Ranking nanobody variants against valyl-tRNA synthetase

The surface this nanobody covers on valyl-tRNA synthetase from Pseudomonadota (the sequence may be a single domain) is one face of a helix, with the strands and loops beside it. It combines a hydrophobic patch with several charged side chains. All structures and outcomes here are predicted by computer, and none has been measured.

Target sequence: MDISPMVPKDRKLIEGYGAEGFRIAGTLYAGSVLLMRDRVLEWDVTAMDELTIDRLEPLFGDASDLEILLLGCGLQGVLPPKELRLAVRERGPVLDSMDSGAACRTYNVLLAEERRVAAALILPRPETR

Starting nanobody: QWQLVESGGGLVQAGGSLRLSCTASGFTFSKNLMGWYRQTAGNEREWVAFIFPSGAPLYADSVKGRFTISRDNAKNTVYLQMNSLKPEDTAVYYCATNLDEDVAGTLYWGQGTPVTVSS

Predicted starting complex, target first:
């Protein structure tokens, strides 16, 4: 008897995150990722100052009806530049930014409620050292 | 120790309005997803609305156009304005958030505030 599931068991969830990567649906991705409901793409963005709309374009090709794009900024949330926020809005979804851990947890909540969400997750590792 | 306290529930006639409030403490309110869920007797909880740190809202189809979620970060409070209420909106309404515990995206609820919409 399946009682009180908070998250559907069949969804591909983020299972873990840390400086060594993101564990998603049983696979460890050792760097930053772009995450959609049906796929995960490795992503070569390592910090917010590298991020432009071009780097987010894979999220818009197949997911033209996104409601929200979560941006995991690494160890700490950063307000994206105004130009980036406007560029994402022109493509449809609202952009919301937070640290990458918060983005992972928020993504799983939204996925459980079958919202049209994607995530761009920068690896949460200490810079320098 | 975090806390979520809902208030504002009550008895209202169909077509009426109520405003629910949820006051949060013990975590960084302004950086968390906040939401409302509801539960009727004998049923699983049902998602109603989310509000993101940016203030952007999302709504379940059943309440879109009738309910408005908002947040006041200075008061650590999230609101649900419920207009054009129907008997099927009768439920216990729970404020919810995702806390910084594990990655599973577990939601934590308050104690709930009952809403009854009479026909």

Numbering runs sequentially along each chain and follows no antibody scheme. In the starting design, the binder's Leu33, Phe50 and Leu107 gather around target Val109 on the helix, while framework residues Tyr37 and Trp47 meet target Glu113. The second binding loop, CDR2, extends over target Ile68, Val94 and Asp96. CDR3 reaches target Arg105 and the stretch from Ile14 to Tyr17. Each trial is compared with the baseline, the best design so far, and its swaps are kept only if it comes out ahead.

Trial 1, Tyr59Arg, comes out level with the baseline in the prediction. This CDR2 tyrosine only grazes target Arg115, and the arginine finds no lasting partner. The position seems to contribute little, so there is little to lose.

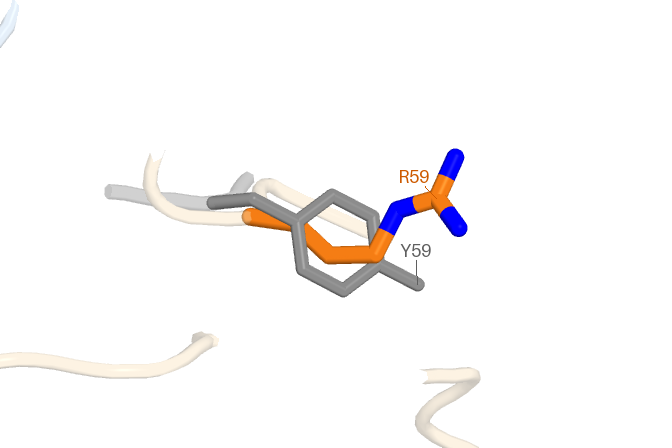
Tyr59Arg, with the old side chain in gray and the new in orange; target residues, blue in close-ups, are too distant to be drawn here. The close-ups each come from a single predicted structure, whose polar contacts are dashed; the text counts only contacts that most of the models share.

Trial 2, Pro53Ser, also ends about even. Either residue sits at the edge of contact with target Asp96. Elsewhere in CDR2, Phe52 loses target Leu70, and Leu58 loses target Glu67 and Arg115, which suggests that those contacts are dispensable.

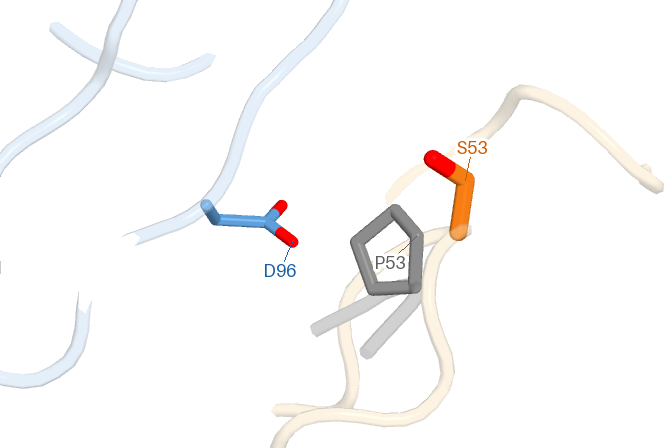
Pro53Ser beside target Asp96.

Trial 3, Phe50Val, falls far behind in the prediction. The phenylalanine ring in CDR2 lies across target Val109, Leu110 and Glu113, and with valine the binder cannot be placed reliably. Valine is hydrophobic too, but probably too short to cover this stretch of helix.

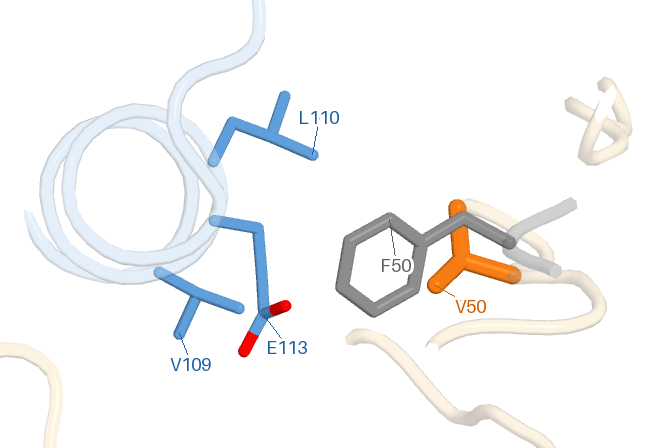
Phe50Val with target Val109, Leu110 and Glu113.

Trial 4 combines Phe50Leu + Asn98Gln and comes out far behind. Leu50 keeps only a faint touch on target Leu110, while binder Trp47 loses target Glu113 and binder Leu58 loses Glu67 and Arg115. In CDR3, Gln98 makes firmer contact than the asparagine, hydrogen bonding to the backbone of target Arg105 and resting against Val109. The missing ring is the likelier cause, though the swaps are not tested separately.

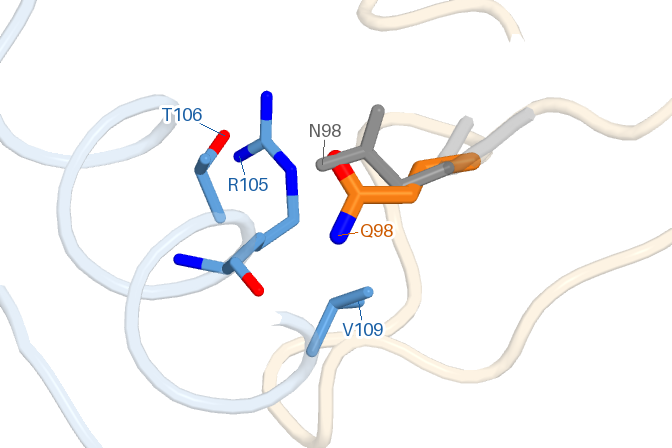
Asn98Gln with target Arg105, Thr106 and Val109.

In trial 5, Asp100Tyr leaves the ranking about where it is. The CDR3 aspartate forms a salt bridge with target Arg105, and the tyrosine makes a backbone hydrogen bond with that residue instead. Either the new bond compensates, or the charge pair is worth little, as is common for salt bridges exposed to water.

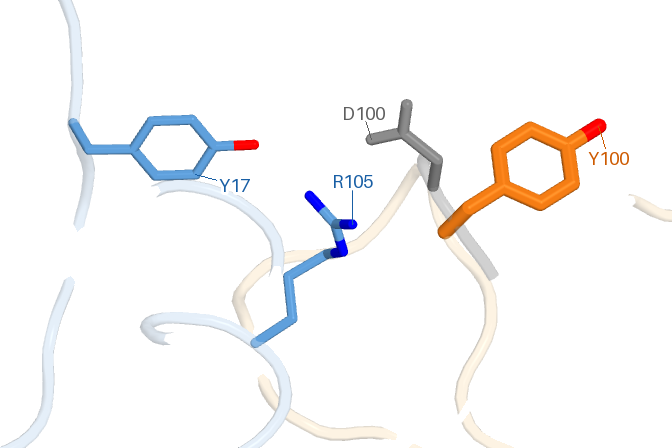
Asp100Tyr near target Tyr17 and Arg105.

Trial 6, Phe52Trp + Val103Tyr, lands far behind. In the baseline, Phe52 of CDR2 nestles among target Ile68, Leu70, Asp96 and Leu110. Val103 of CDR3 lies along target Ile14 to Tyr17 and makes a backbone hydrogen bond with Asn108. The variant has no dependable placement. Both swaps add bulk at close-fitting sites, so crowding is plausible, but either could be responsible.

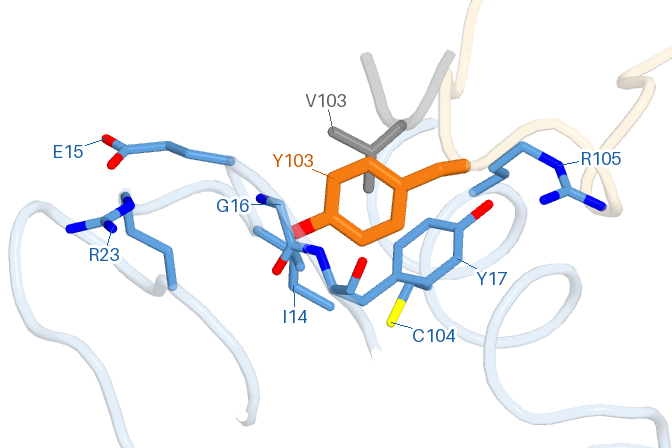
Val103Tyr, with the variant laid onto the earlier design's pose, among target Ile14 to Tyr17, Arg23, Cys104 and Arg105.

Trial 7, Phe52Leu + Thr106Glu, comes out ahead in the prediction. Leu52 retains target Ile68, Asp96 and Leu110, and trades Leu70 for the target's Thr106. Nearby, binder Pro53 gains target Met98, and binder Leu58 shifts from target Arg115 to Leu110. The binder's own position 106, in CDR3, has no stable contact before or after. A smaller hydrophobic side chain may let CDR2 settle more comfortably, but an indirect effect of the glutamate cannot be excluded. Both swaps enter the baseline.

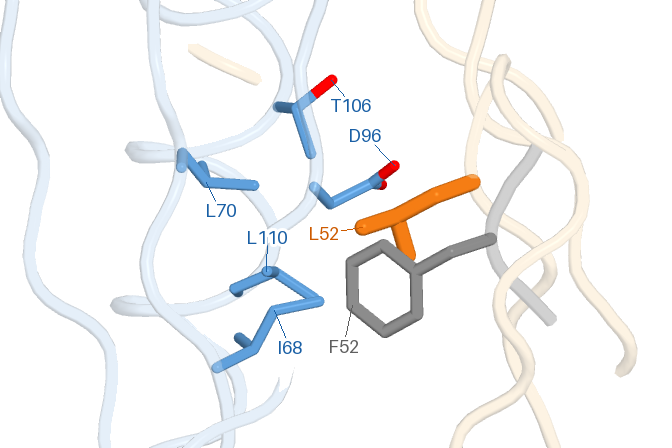
Phe52Leu among target Ile68, Leu70, Asp96, Thr106 and Leu110.

Trial 8, Asn98Asp, ties with this new baseline. Here the asparagine hydrogen bonds to the backbone of target Arg105 and leans on Val109. Aspartate replaces those contacts with a salt bridge to Arg105, apparently an even exchange.

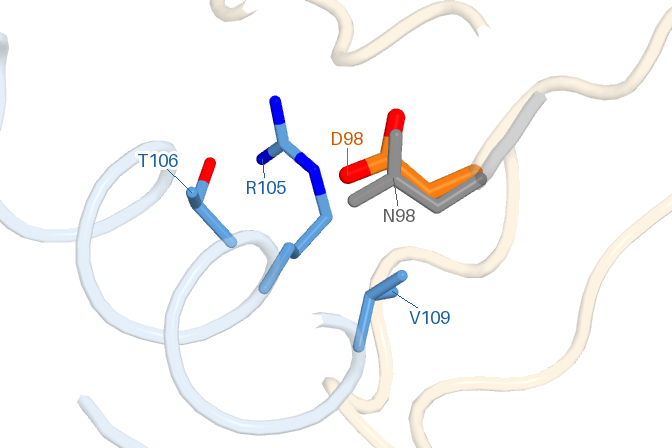
Asn98Asp with target Arg105, Thr106 and Val109.

Asn98Glu, in trial 9, is likewise neither ahead nor behind. The longer acid lies against target Arg105 as well as pairing with its charge. Binder Leu33 gains target Leu110, while binder Leu52 loses target Thr106. Neither acid improves on asparagine, perhaps because stripping water from the charges offsets their attraction.

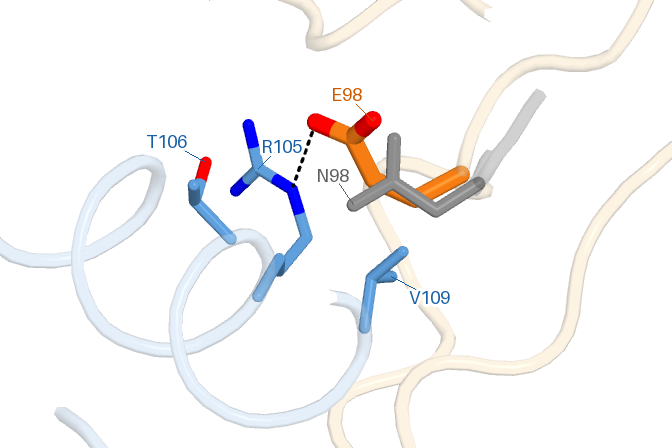
Asn98Glu beside target Arg105, Thr106 and Val109.

Trial 10, Leu33Val, makes no real difference to the prediction. The shorter CDR1 side chain meets target Thr106 instead of Val109. Binder Val103 picks up target Arg105, and binder Pro53 lets go of target Met98. A compact hydrophobic residue still touches the helix, which may be enough.

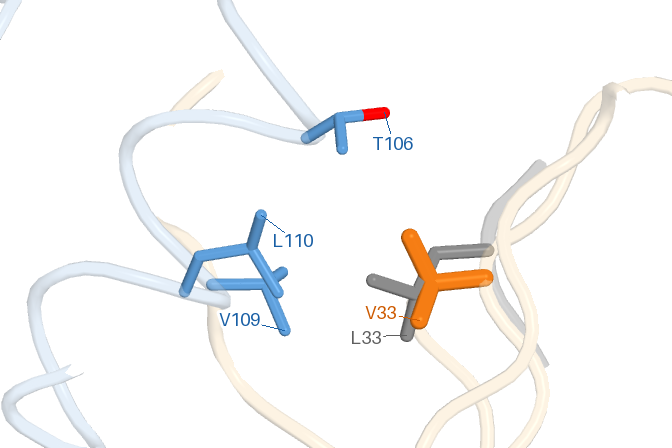
Leu33Val with target Thr106, Val109 and Leu110.

With Leu52Gln, trial 11 drops far behind. Leucine contacts target Ile68, Asp96, Thr106 and Leu110, whereas the glutamine variant yields no trustworthy model of the complex. The side chains are similar in size, so polarity is the likely problem: an amide is costly to bury among hydrophobic neighbours.

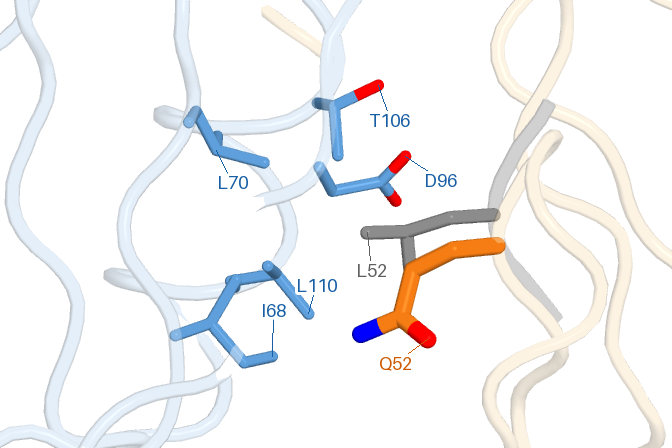
Leu52Gln among target Ile68, Leu70, Asp96, Thr106 and Leu110.

Trial 12, Ala104Ser, moves ahead in the prediction and is carried forward. Alanine and serine alike only brush target Asn108, so this CDR3 residue's own contacts do not explain the result. Elsewhere, binder Asn32 gains a hydrogen bond to target Arg105 and binder Val103 reaches target Cys104, while binder Leu52 loses target Asp96. The serine may act by subtly reshaping the loops.

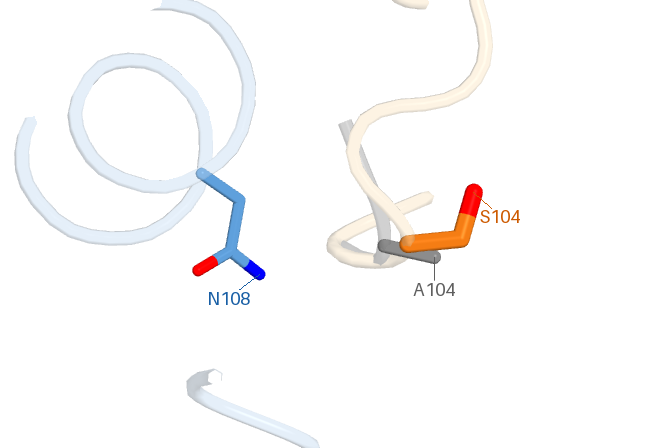
Ala104Ser next to target Asn108.

Trial 13 pairs Phe50Trp + Leu99Lys and finishes far behind. Tryptophan keeps the ring's contacts with target Val109, Leu110 and Glu113 and adds Arg115, and binder Leu52 gains target Ile68 and Asp96. However, binder Lys31 and Asn32 lose their hydrogen bonds with target Arg105, and binder Asn98 loses Val109. Position 99 in CDR3 only skims Arg105 either way. The larger ring may tilt the binder, or the lysine may repel the arginine; this trial cannot tell which.

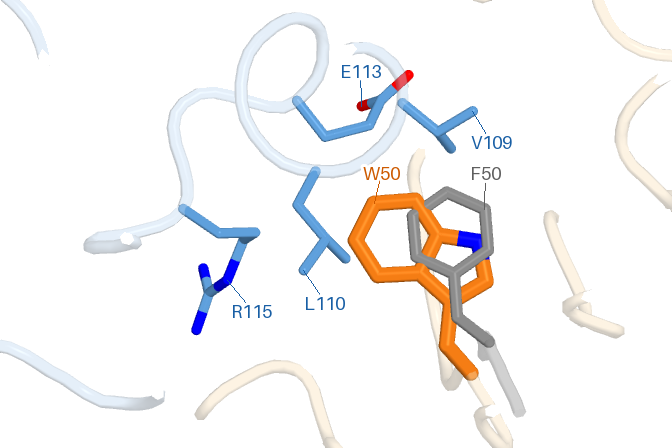
Phe50Trp with target Val109, Leu110, Glu113 and Arg115.

Trial 14, Leu58Pro + Leu107His, also trails by a wide margin. In CDR2, position 58 exchanges target Leu110 for Ile68 and Arg115, while His107 in CDR3 stays against target Val109. Binder Leu52 again gains Ile68 and Asp96, but the CDR1 hydrogen bonds with target Arg105 disappear, and binder Tyr37 no longer presses against target Glu113. Proline could distort the backbone, and histidine is a more polar partner for valine, so either swap may contribute.

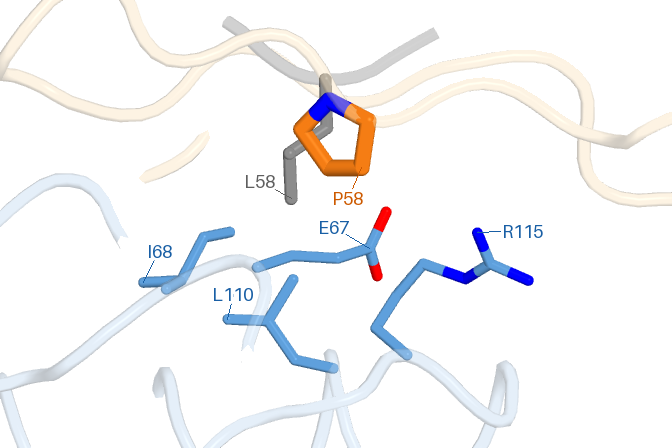
Leu58Pro near target Glu67, Ile68, Leu110 and Arg115.

Trial 15, Asn32Tyr + Asn98Asp, comes out behind. In CDR1, Tyr32 rests against target Arg105 without the asparagine's hydrogen bond. Asp98 keeps the contact with target Val109, and binder Leu52 regains target Asp96. Since Asn98Asp alone is neutral on an earlier baseline, suspicion falls on the bond lost at position 32, although that swap is not isolated.

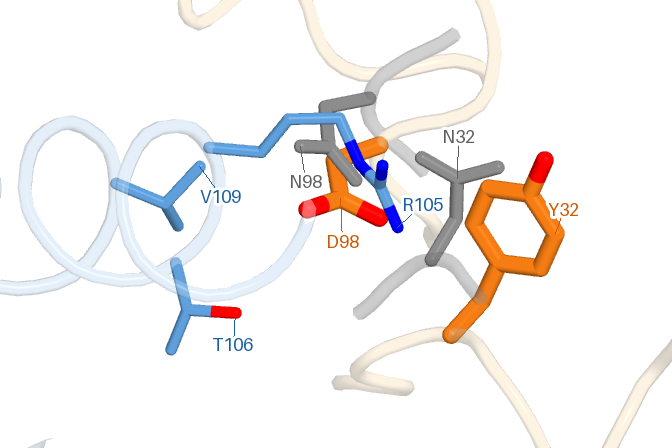
Asn32Tyr + Asn98Asp with target Arg105, Thr106 and Val109.

In trial 16, Ala56Tyr puts the design ahead in the prediction. The baseline's alanine, in CDR2, scarcely reaches target Asp96. Tyrosine spreads over target Ile68 and Val94, and binder Leu58 gains target Glu67. The ring probably covers hydrophobic strand surface that a methyl group leaves open. Tyr56 joins the baseline.

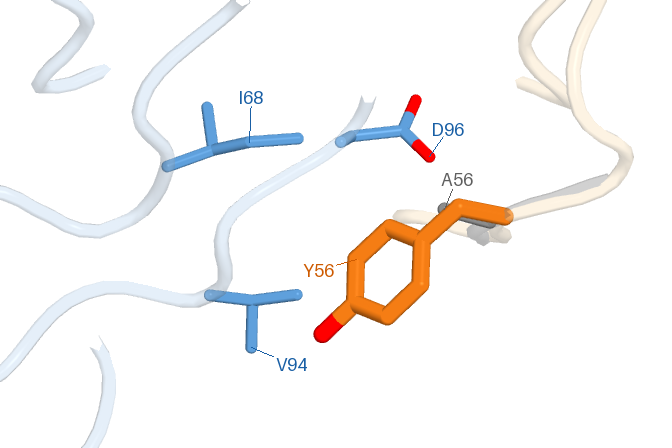
Ala56Tyr with target Ile68, Val94 and Asp96.

Trial 17, Leu33Tyr, ends up behind. The tyrosine keeps target Val109 and adds Thr106, and binder Leu52, Tyr59 and Glu101 gain contacts with target Asp96, Arg115 and Tyr17, respectively. But binder Tyr37 loses both its hydrogen bond and its close fit with target Glu113, and binder Lys31 loses its backbone hydrogen bond with target Arg105. The bulkier residue seems to shift the binder away from contacts worth more than the new ones.

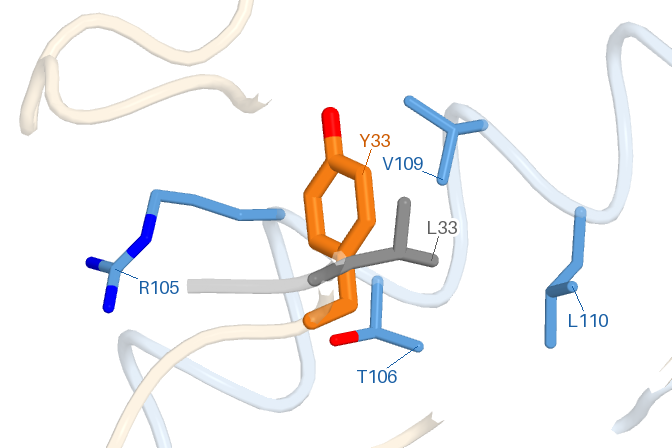
Leu33Tyr among target Arg105, Thr106, Val109 and Leu110.

Trial 18, Asp100Thr, comes out level. In this baseline the aspartate only lightly touches target Tyr17 and Arg105, and threonine does the same. Binder Asn32 loses its hydrogen bond to Arg105 at no evident cost, a caution against blaming that bond alone for earlier setbacks.

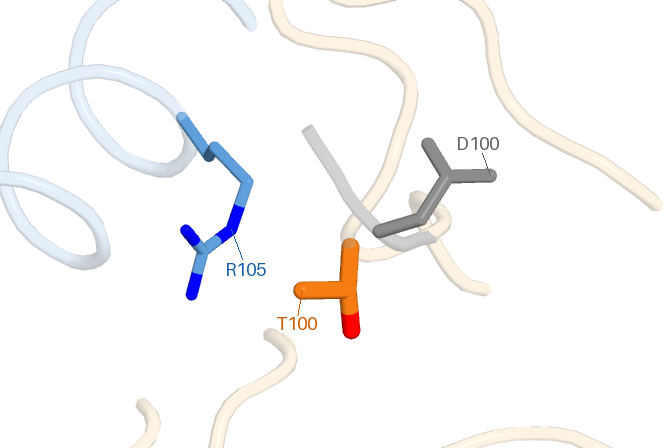
Asp100Thr beside target Arg105.

The best design overall is the one from trial 16, carrying Phe52Leu + Ala56Tyr + Ala104Ser + Thr106Glu. It comes out far ahead of the start in the prediction, and its interface is modelled with confidence.

Final nanobody: QWQLVESGGGLVQAGGSLRLSCTASGFTFSKNLMGWYRQTAGNEREWVAFILPSGYPLYADSVKGRFTISRDNAKNTVYLQMNSLKPEDTAVYYCATNLDEDVSGELYWGQGTPVTVSS

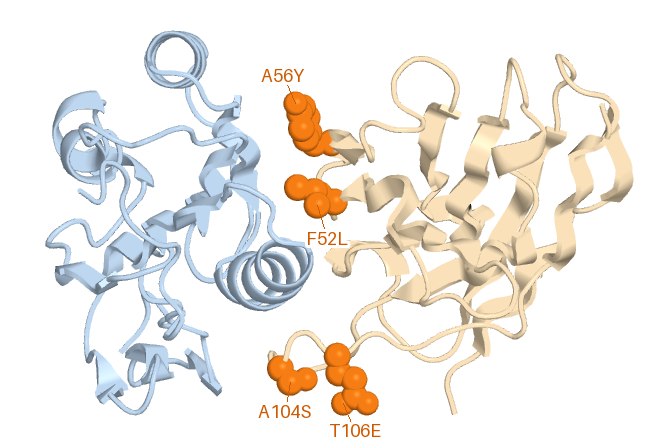
The whole final complex, with the target in pale blue, the binder in pale orange and the side chains that differ from the start as orange spheres.

Against this target, the predictions favor a well-fitted hydrophobic cover for Val109 and Leu110 on the helix. On the binder, that means phenylalanine at 50, a compact nonpolar residue such as leucine or valine at 33, and a hydrophobic residue at 52, where the best design has leucine. Leu58 and Leu107 complete the cover, and tyrosine at 56 extends it onto target Ile68 and Val94. Binder Val103 occupies a separate site by target Tyr17, with serine preferred to alanine next door at 104.

Around that core, the favored design supplies polar partners: Tyr37 for target Glu113, Ser54 for target Asp96, Lys31 for target Asp99, and Lys31, Asn32 and Asn98 for target Arg105. Adding a salt bridge from binder position 98 brings no predicted gain, and positions 53, 59 and 100 tolerate the swaps tried.

The predictions argue against shrinking binder position 50, making 52 polar or putting a bulky ring at 33. Tryptophan at 50 or 52, tyrosine at 32 or 103, proline at 58, lysine at 99 and histidine at 107 are also suspect, though each appears only in a paired swap. Extra bulk is favored where it covers open hydrophobic surface and leaves the surrounding contacts in place.